A histidine, set on a helix among greasy and charged neighbours, is the most distinctive residue of this site on the target, a ribbon-helix-helix domain-containing protein. The binder is an antibody Fv.

Target: MTIERVQTGVRLEKRLVKVLKALAEHRDMSLGDLIEGIVLHAFEGQTPFSPATLETISQLKRIYGLELGAADSHRLTEKEGG

Starting design: VH: EVQLVESGGGLVQPGGSLRLSCAASEFNLYFLSMSWVRQAPGKGLEWVSVIDFSNYTEYADSVKGRFTISRDNSKNTLYLQMNSLRAEDTGVYYCARLGDDKGGYWGQGTLVTVSS VL: DIQMTQSPSSLSASVGDRVTITCQASQDIDNKLNWYQQKPGKAPKLLIFDATKLKTGVPSRFSASGSGTDFTFTISSLQPEDIATYYCHQNYNDHQTFGQGTRLEIK

All structures and outcomes here are computed, and none is measured. H: and L: mark the binder's heavy and light chains, and unprefixed residues are the target's. Numbering is sequential along each chain. Each mutant is built on the running best and compared with it, and only gains are carried forward.

## Mutant 1

Problem: H:Tyr56, in CDR-H2, rests against Arg27 and Ala52. What does H:Y56V do?

Solution: It gives a predicted loss, with no reliable pose. Valine is probably too short to replace the ring's broad face.

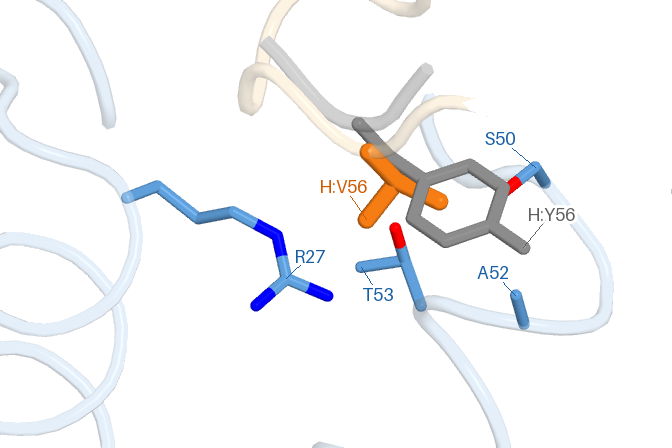
H:Y56V near Arg27 and Ala52, with the old side chain gray, the new one orange and target residues blue. Dashes in these pictures mark polar contacts in a single prediction; the description keeps to bonds found in a majority of the models.

## Mutant 2

Problem: H:Tyr30, in CDR-H1, hydrogen-bonds to Asp33. How does H:Y30N fare?

Solution: A loss is predicted, and the binder's placement becomes uncertain. Asparagine can donate a hydrogen bond but may not reach Asp33.

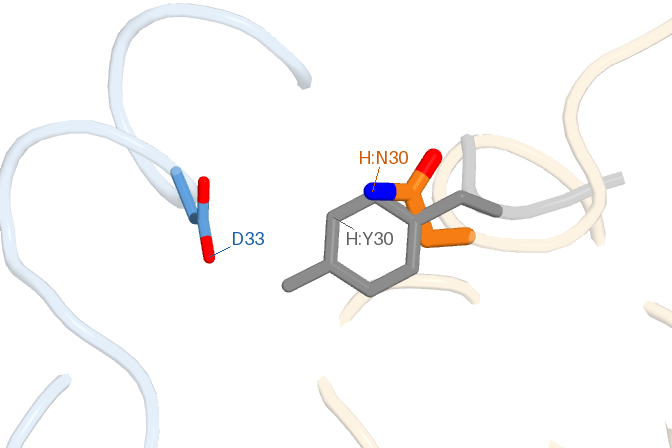
H:Y30N beside Asp33.

## Mutant 3

Problem: What if H:Y30K replaces the same tyrosine and its bond to Asp33?

Solution: A large predicted gain makes this the running best. H:Lys30 lies against Asp33 in a salt bridge, which likely outweighs repulsion from nearby Arg5. Other shifts may contribute: H:Lys102 forms a salt bridge with Glu44 and H:Asn28 meets Met1, although H:Asp52 loses its bonds to Ser50.

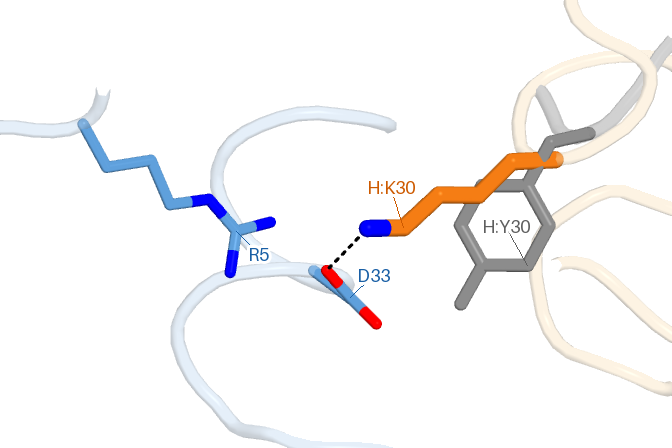
H:Y30K with Arg5 and Asp33.

## Mutant 4

Problem: H:Phe31, in CDR-H1, covers Asp33, Glu36, Gly37 and Leu40. What follows from H:F31M?

Solution: The prediction is about level, so phenylalanine stays. Methionine touches only Asp33, and H:Phe53 leaves Ile38, suggesting that the lost contacts add little.

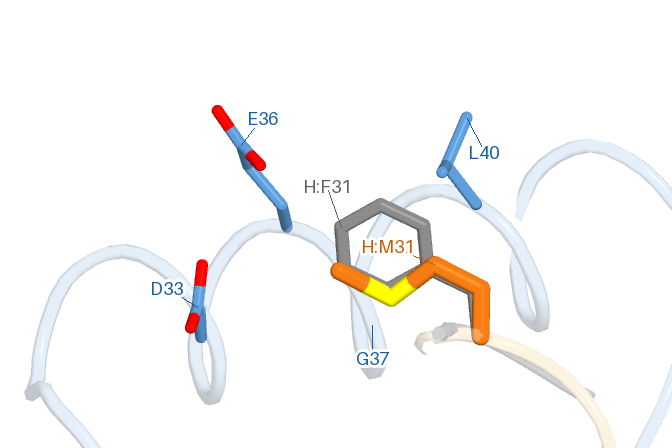
H:F31M with Asp33, Glu36, Gly37 and Leu40.

## Mutant 5

Problem: H:Phe53, in CDR-H2, sits among Leu34, Gly37, Ile38, His41, Pro48 and Phe49. L:Asp94, in CDR-L3, touches Ala52 and hydrogen-bonds to its backbone and to Ser50. What do H:F53N and L:D94E do together?

Solution: The pair brings a large predicted loss and no dependable pose. Removing a ring from a hydrophobic pocket is the likelier cause, but the mutations are not separated here.

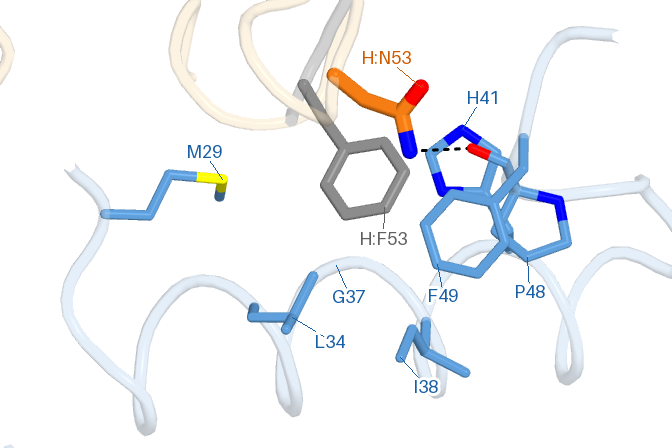
H:F53N among Leu34, Ile38, His41 and Phe49.

## Mutant 6

Problem: H:Asp52, in CDR-H2, now only grazes Ser50 and Thr53. What comes of H:D52S?

Solution: The result is a predicted loss. Serine just brushes Arg27, and the salt bridge from H:Lys102 to Glu44 disappears. The acid may help position the binder despite its sparse contacts.

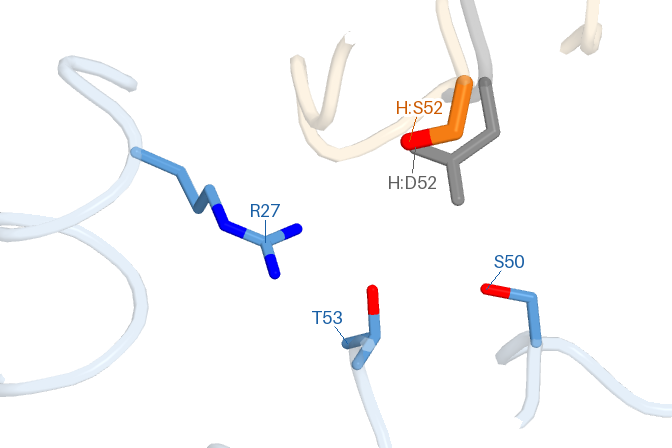
H:D52S near Arg27, Ser50 and Thr53.

## Mutant 7

Problem: H:Ser54, in CDR-H2, hydrogen-bonds to Arg27 and touches Phe49. How does H:S54K compare?

Solution: The predicted loss is large, and the pose is unresolved. A long cation probably crowds this spot and repels Arg27.

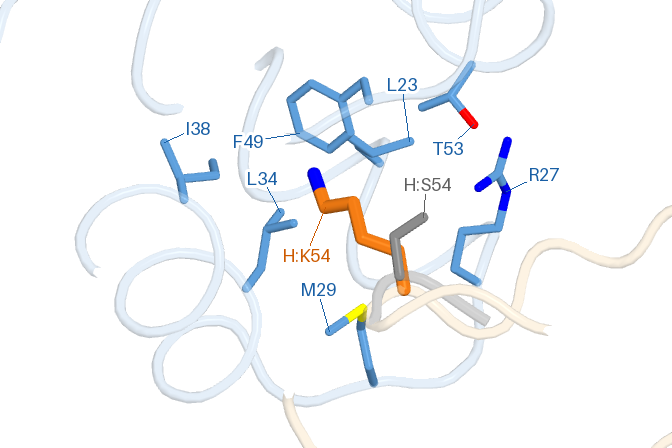
H:S54K laid onto the earlier design's pose, near Arg27, Met29 and Phe49.

## Mutant 8

Problem: What does H:S54R do at that same serine, between Arg27 and Phe49?

Solution: Again a large loss is predicted, without a trustworthy pose. Arginine is a good hydrogen-bond donor, but it likely shares lysine's problems of bulk and charge.

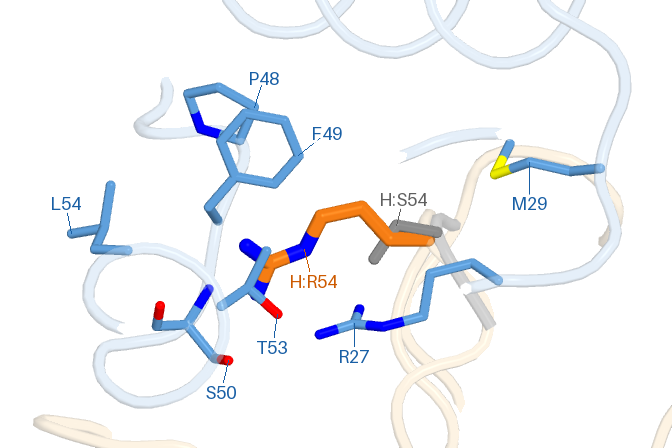
H:S54R overlaid on the earlier design's pose, near Arg27, Phe49 and Thr53.

## Mutant 9

Problem: H:Phe53 occupies the pocket by His41, while H:Ser54 meets Arg27 and Phe49. What happens with H:F53W plus H:S54T?

Solution: Both join the running best with a predicted gain. Tryptophan keeps the pocket contacts, adds Met29 and hydrogen-bonds to the Pro48 backbone, which a phenyl ring cannot do. Threonine preserves serine's contacts. Elsewhere, H:Phe31 leaves Leu40 and H:Lys102 sits less snugly against Glu44. The indole plausibly explains the gain, but neither mutation is tested alone.

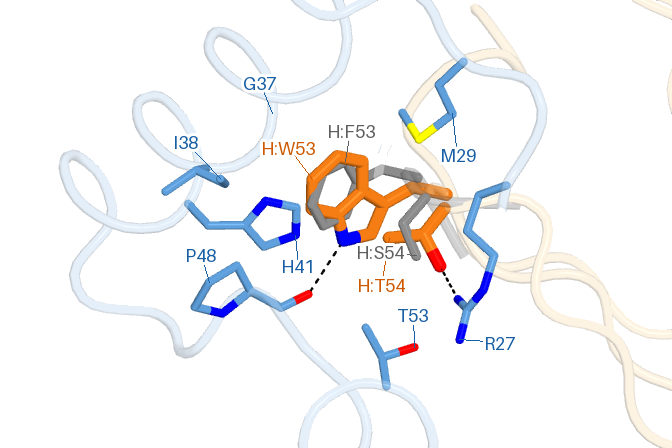
H:F53W and H:S54T with Arg27, Met29, His41 and Pro48.

## Mutant 10

Problem: H:Asp52 still only skims Ser50 and Thr53. What is the effect of H:D52E?

Solution: A gain is predicted, and the mutation is kept. H:Glu52 hydrogen-bonds to Ser50, probably because an extra methylene brings the same charged group within reach.

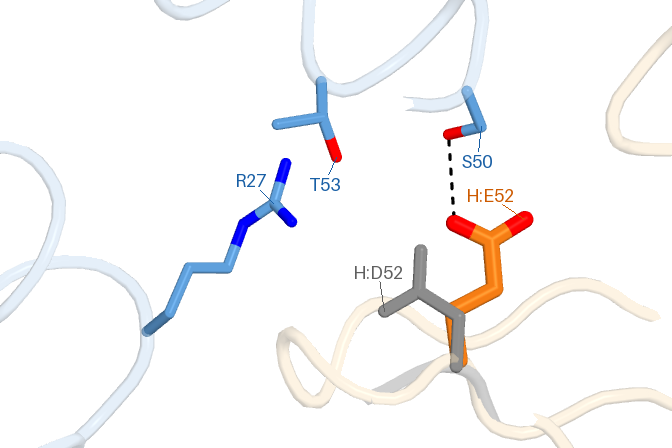
H:D52E near Arg27, Ser50 and Thr53.

## Mutant 11

Problem: H:Trp53 fills the pocket and bonds to the Pro48 backbone. How does H:W53T fare?

Solution: It suffers a large predicted loss, with no convincing placement. Threonine presumably leaves much of the hydrophobic surface uncovered.

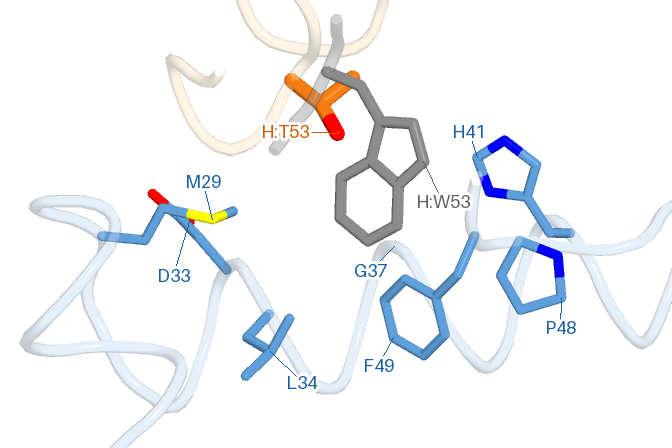
H:W53T laid onto the earlier design's pose, among Met29, Leu34, His41 and Phe49.

## Mutant 12

Problem: H:Gly99 in CDR-H3 and L:His95 in CDR-L3 make no lasting target contact. What do H:G99A and L:H95V do?

Solution: Little change is predicted, and neither is kept. L:Asp94 picks up Pro51, but neither new side chain engages the target, which may explain the tolerance.

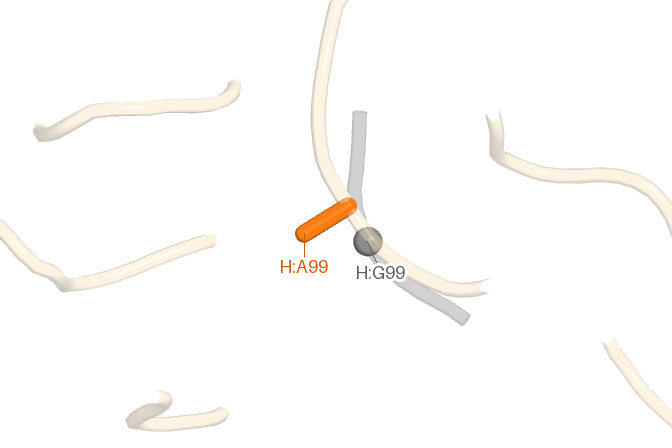
H:G99A, with no target residue close enough to draw.

## Mutant 13

Problem: H:Thr54 bonds to Arg27 and leans on Phe49. What follows from H:T54L?

Solution: A large predicted loss follows. Leucine touches Met29, Phe49 and Thr53 but gives up the Arg27 bond. H:Lys30 settles against Asp33, while L:Asp94 loses its bond to the Ala52 backbone. Greasy bulk apparently cannot replace a small hydroxyl side chain here.

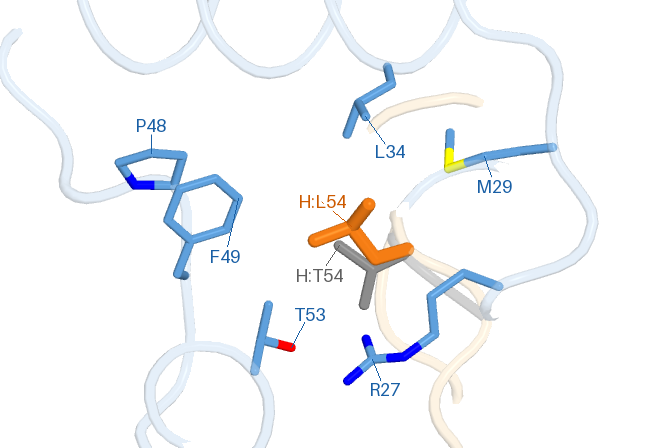
H:T54L with Arg27, Met29, Phe49 and Thr53.

## Mutant 14

Problem: H:Phe31 now lies on Asp33 and Gly37, and L:Asp30, in CDR-L1, has no consistent target partner. What about H:F31H with L:D30G?

Solution: The pair is predicted to be roughly neutral and is set aside. Histidine retains only Asp33, and glycine finds no partner. As with methionine, the Gly37 contact seems dispensable.

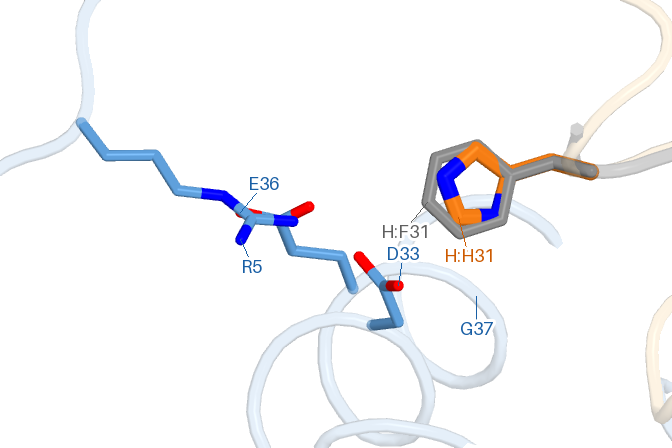
H:F31H near Arg5, Asp33, Glu36 and Gly37.

## Mutant 15

Problem: H:Asp101, in CDR-H3, has no stable hold on the target. What does H:D101A do?

Solution: Neither gain nor loss is predicted, so aspartate remains. Alanine is equally unengaged, suggesting that this charge matters little.

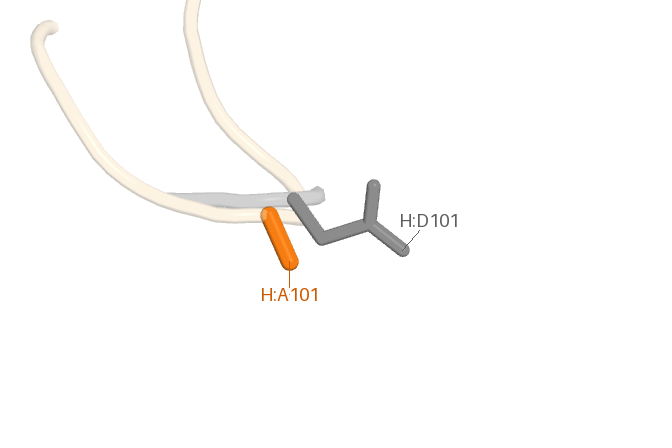
H:D101A, with no target residue near enough to show.

## Mutant 16

Problem: L:Asp94 touches Ala52 and bonds to its backbone and to Ser50. How does L:D94S compare?

Solution: The prediction is a near tie, and the running best stands. Serine drops Ala52 but keeps the Ser50 bond, which may be enough.

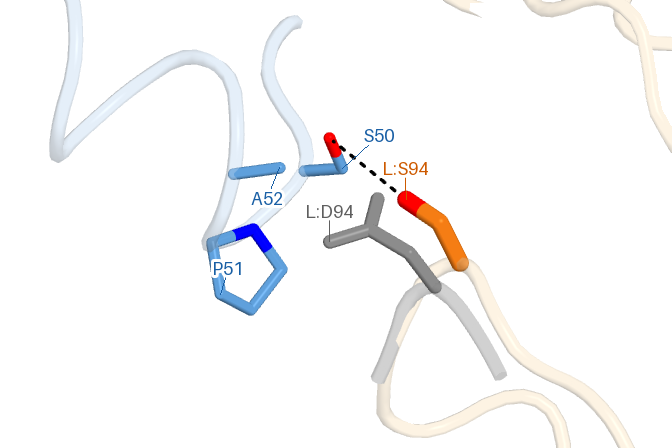
L:D94S beside Ser50, Pro51 and Ala52.

## Mutant 17

Problem: H:Trp53 spans the pocket, including Met29 and Phe49, and bonds to the Pro48 backbone. What comes of H:W53N?

Solution: The mutation causes a large predicted loss. Asparagine keeps the backbone bond but otherwise rests only on His41, while H:Lys30 gains contact with Asp33. Filling the pocket thus appears to matter more than that bond.

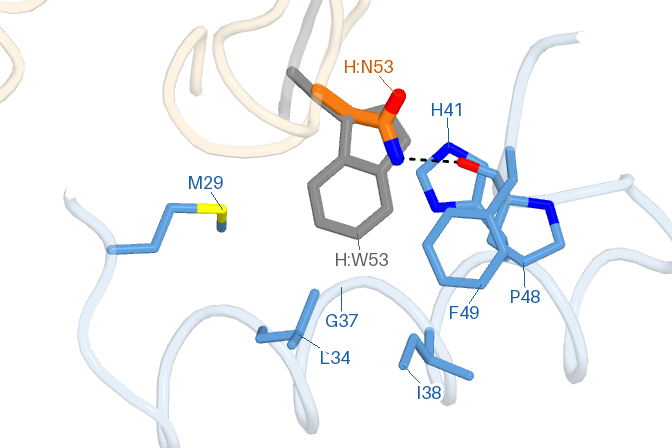
H:W53N among Met29, Leu34, His41, Pro48 and Phe49.

## The design and the site

The overall best carries H:Y30K, H:D52E, H:F53W and H:S54T. It shows a large predicted gain over the start, with moderate confidence in the modelled interface.

Final design: VH: EVQLVESGGGLVQPGGSLRLSCAASEFNLKFLSMSWVRQAPGKGLEWVSVIEWTNYTEYADSVKGRFTISRDNSKNTLYLQMNSLRAEDTGVYYCARLGDDKGGYWGQGTLVTVSS VL: DIQMTQSPSSLSASVGDRVTITCQASQDIDNKLNWYQQKPGKAPKLLIFDATKLKTGVPSRFSASGSGTDFTFTISSLQPEDIATYYCHQNYNDHQTFGQGTRLEIK

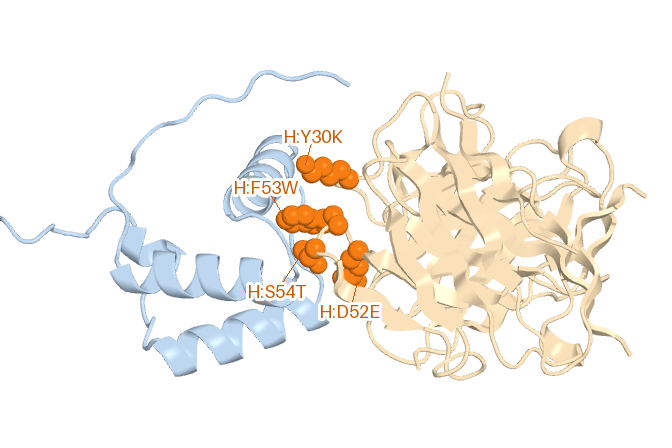
The whole final complex, with the target pale blue, the binder pale orange and side chains that differ from the start as orange spheres.

The predictions favor an interface centred on CDR-H2, with a large aromatic at H:53 filling the pocket lined by Met29, Leu34, Gly37, Ile38, His41, Pro48 and Phe49. Around it, they favor an acid at H:52 long enough to reach Ser50, a small hydroxyl side chain at H:54 for Arg27, and tyrosine at H:56 against Arg27 and Ala52. In CDR-H1 they favor lysine at H:30 opposite Asp33. H:Lys102 pairs with Glu44 and H:Asn55 bonds to the Arg27 backbone, though neither position is varied.

H:31, L:94 and the non-contacting positions tolerate the mutations tried. The changes to avoid are small polar residues at H:53, bulky or positive ones at H:54, and shortening H:30 to asparagine, H:52 to serine or H:56 to valine.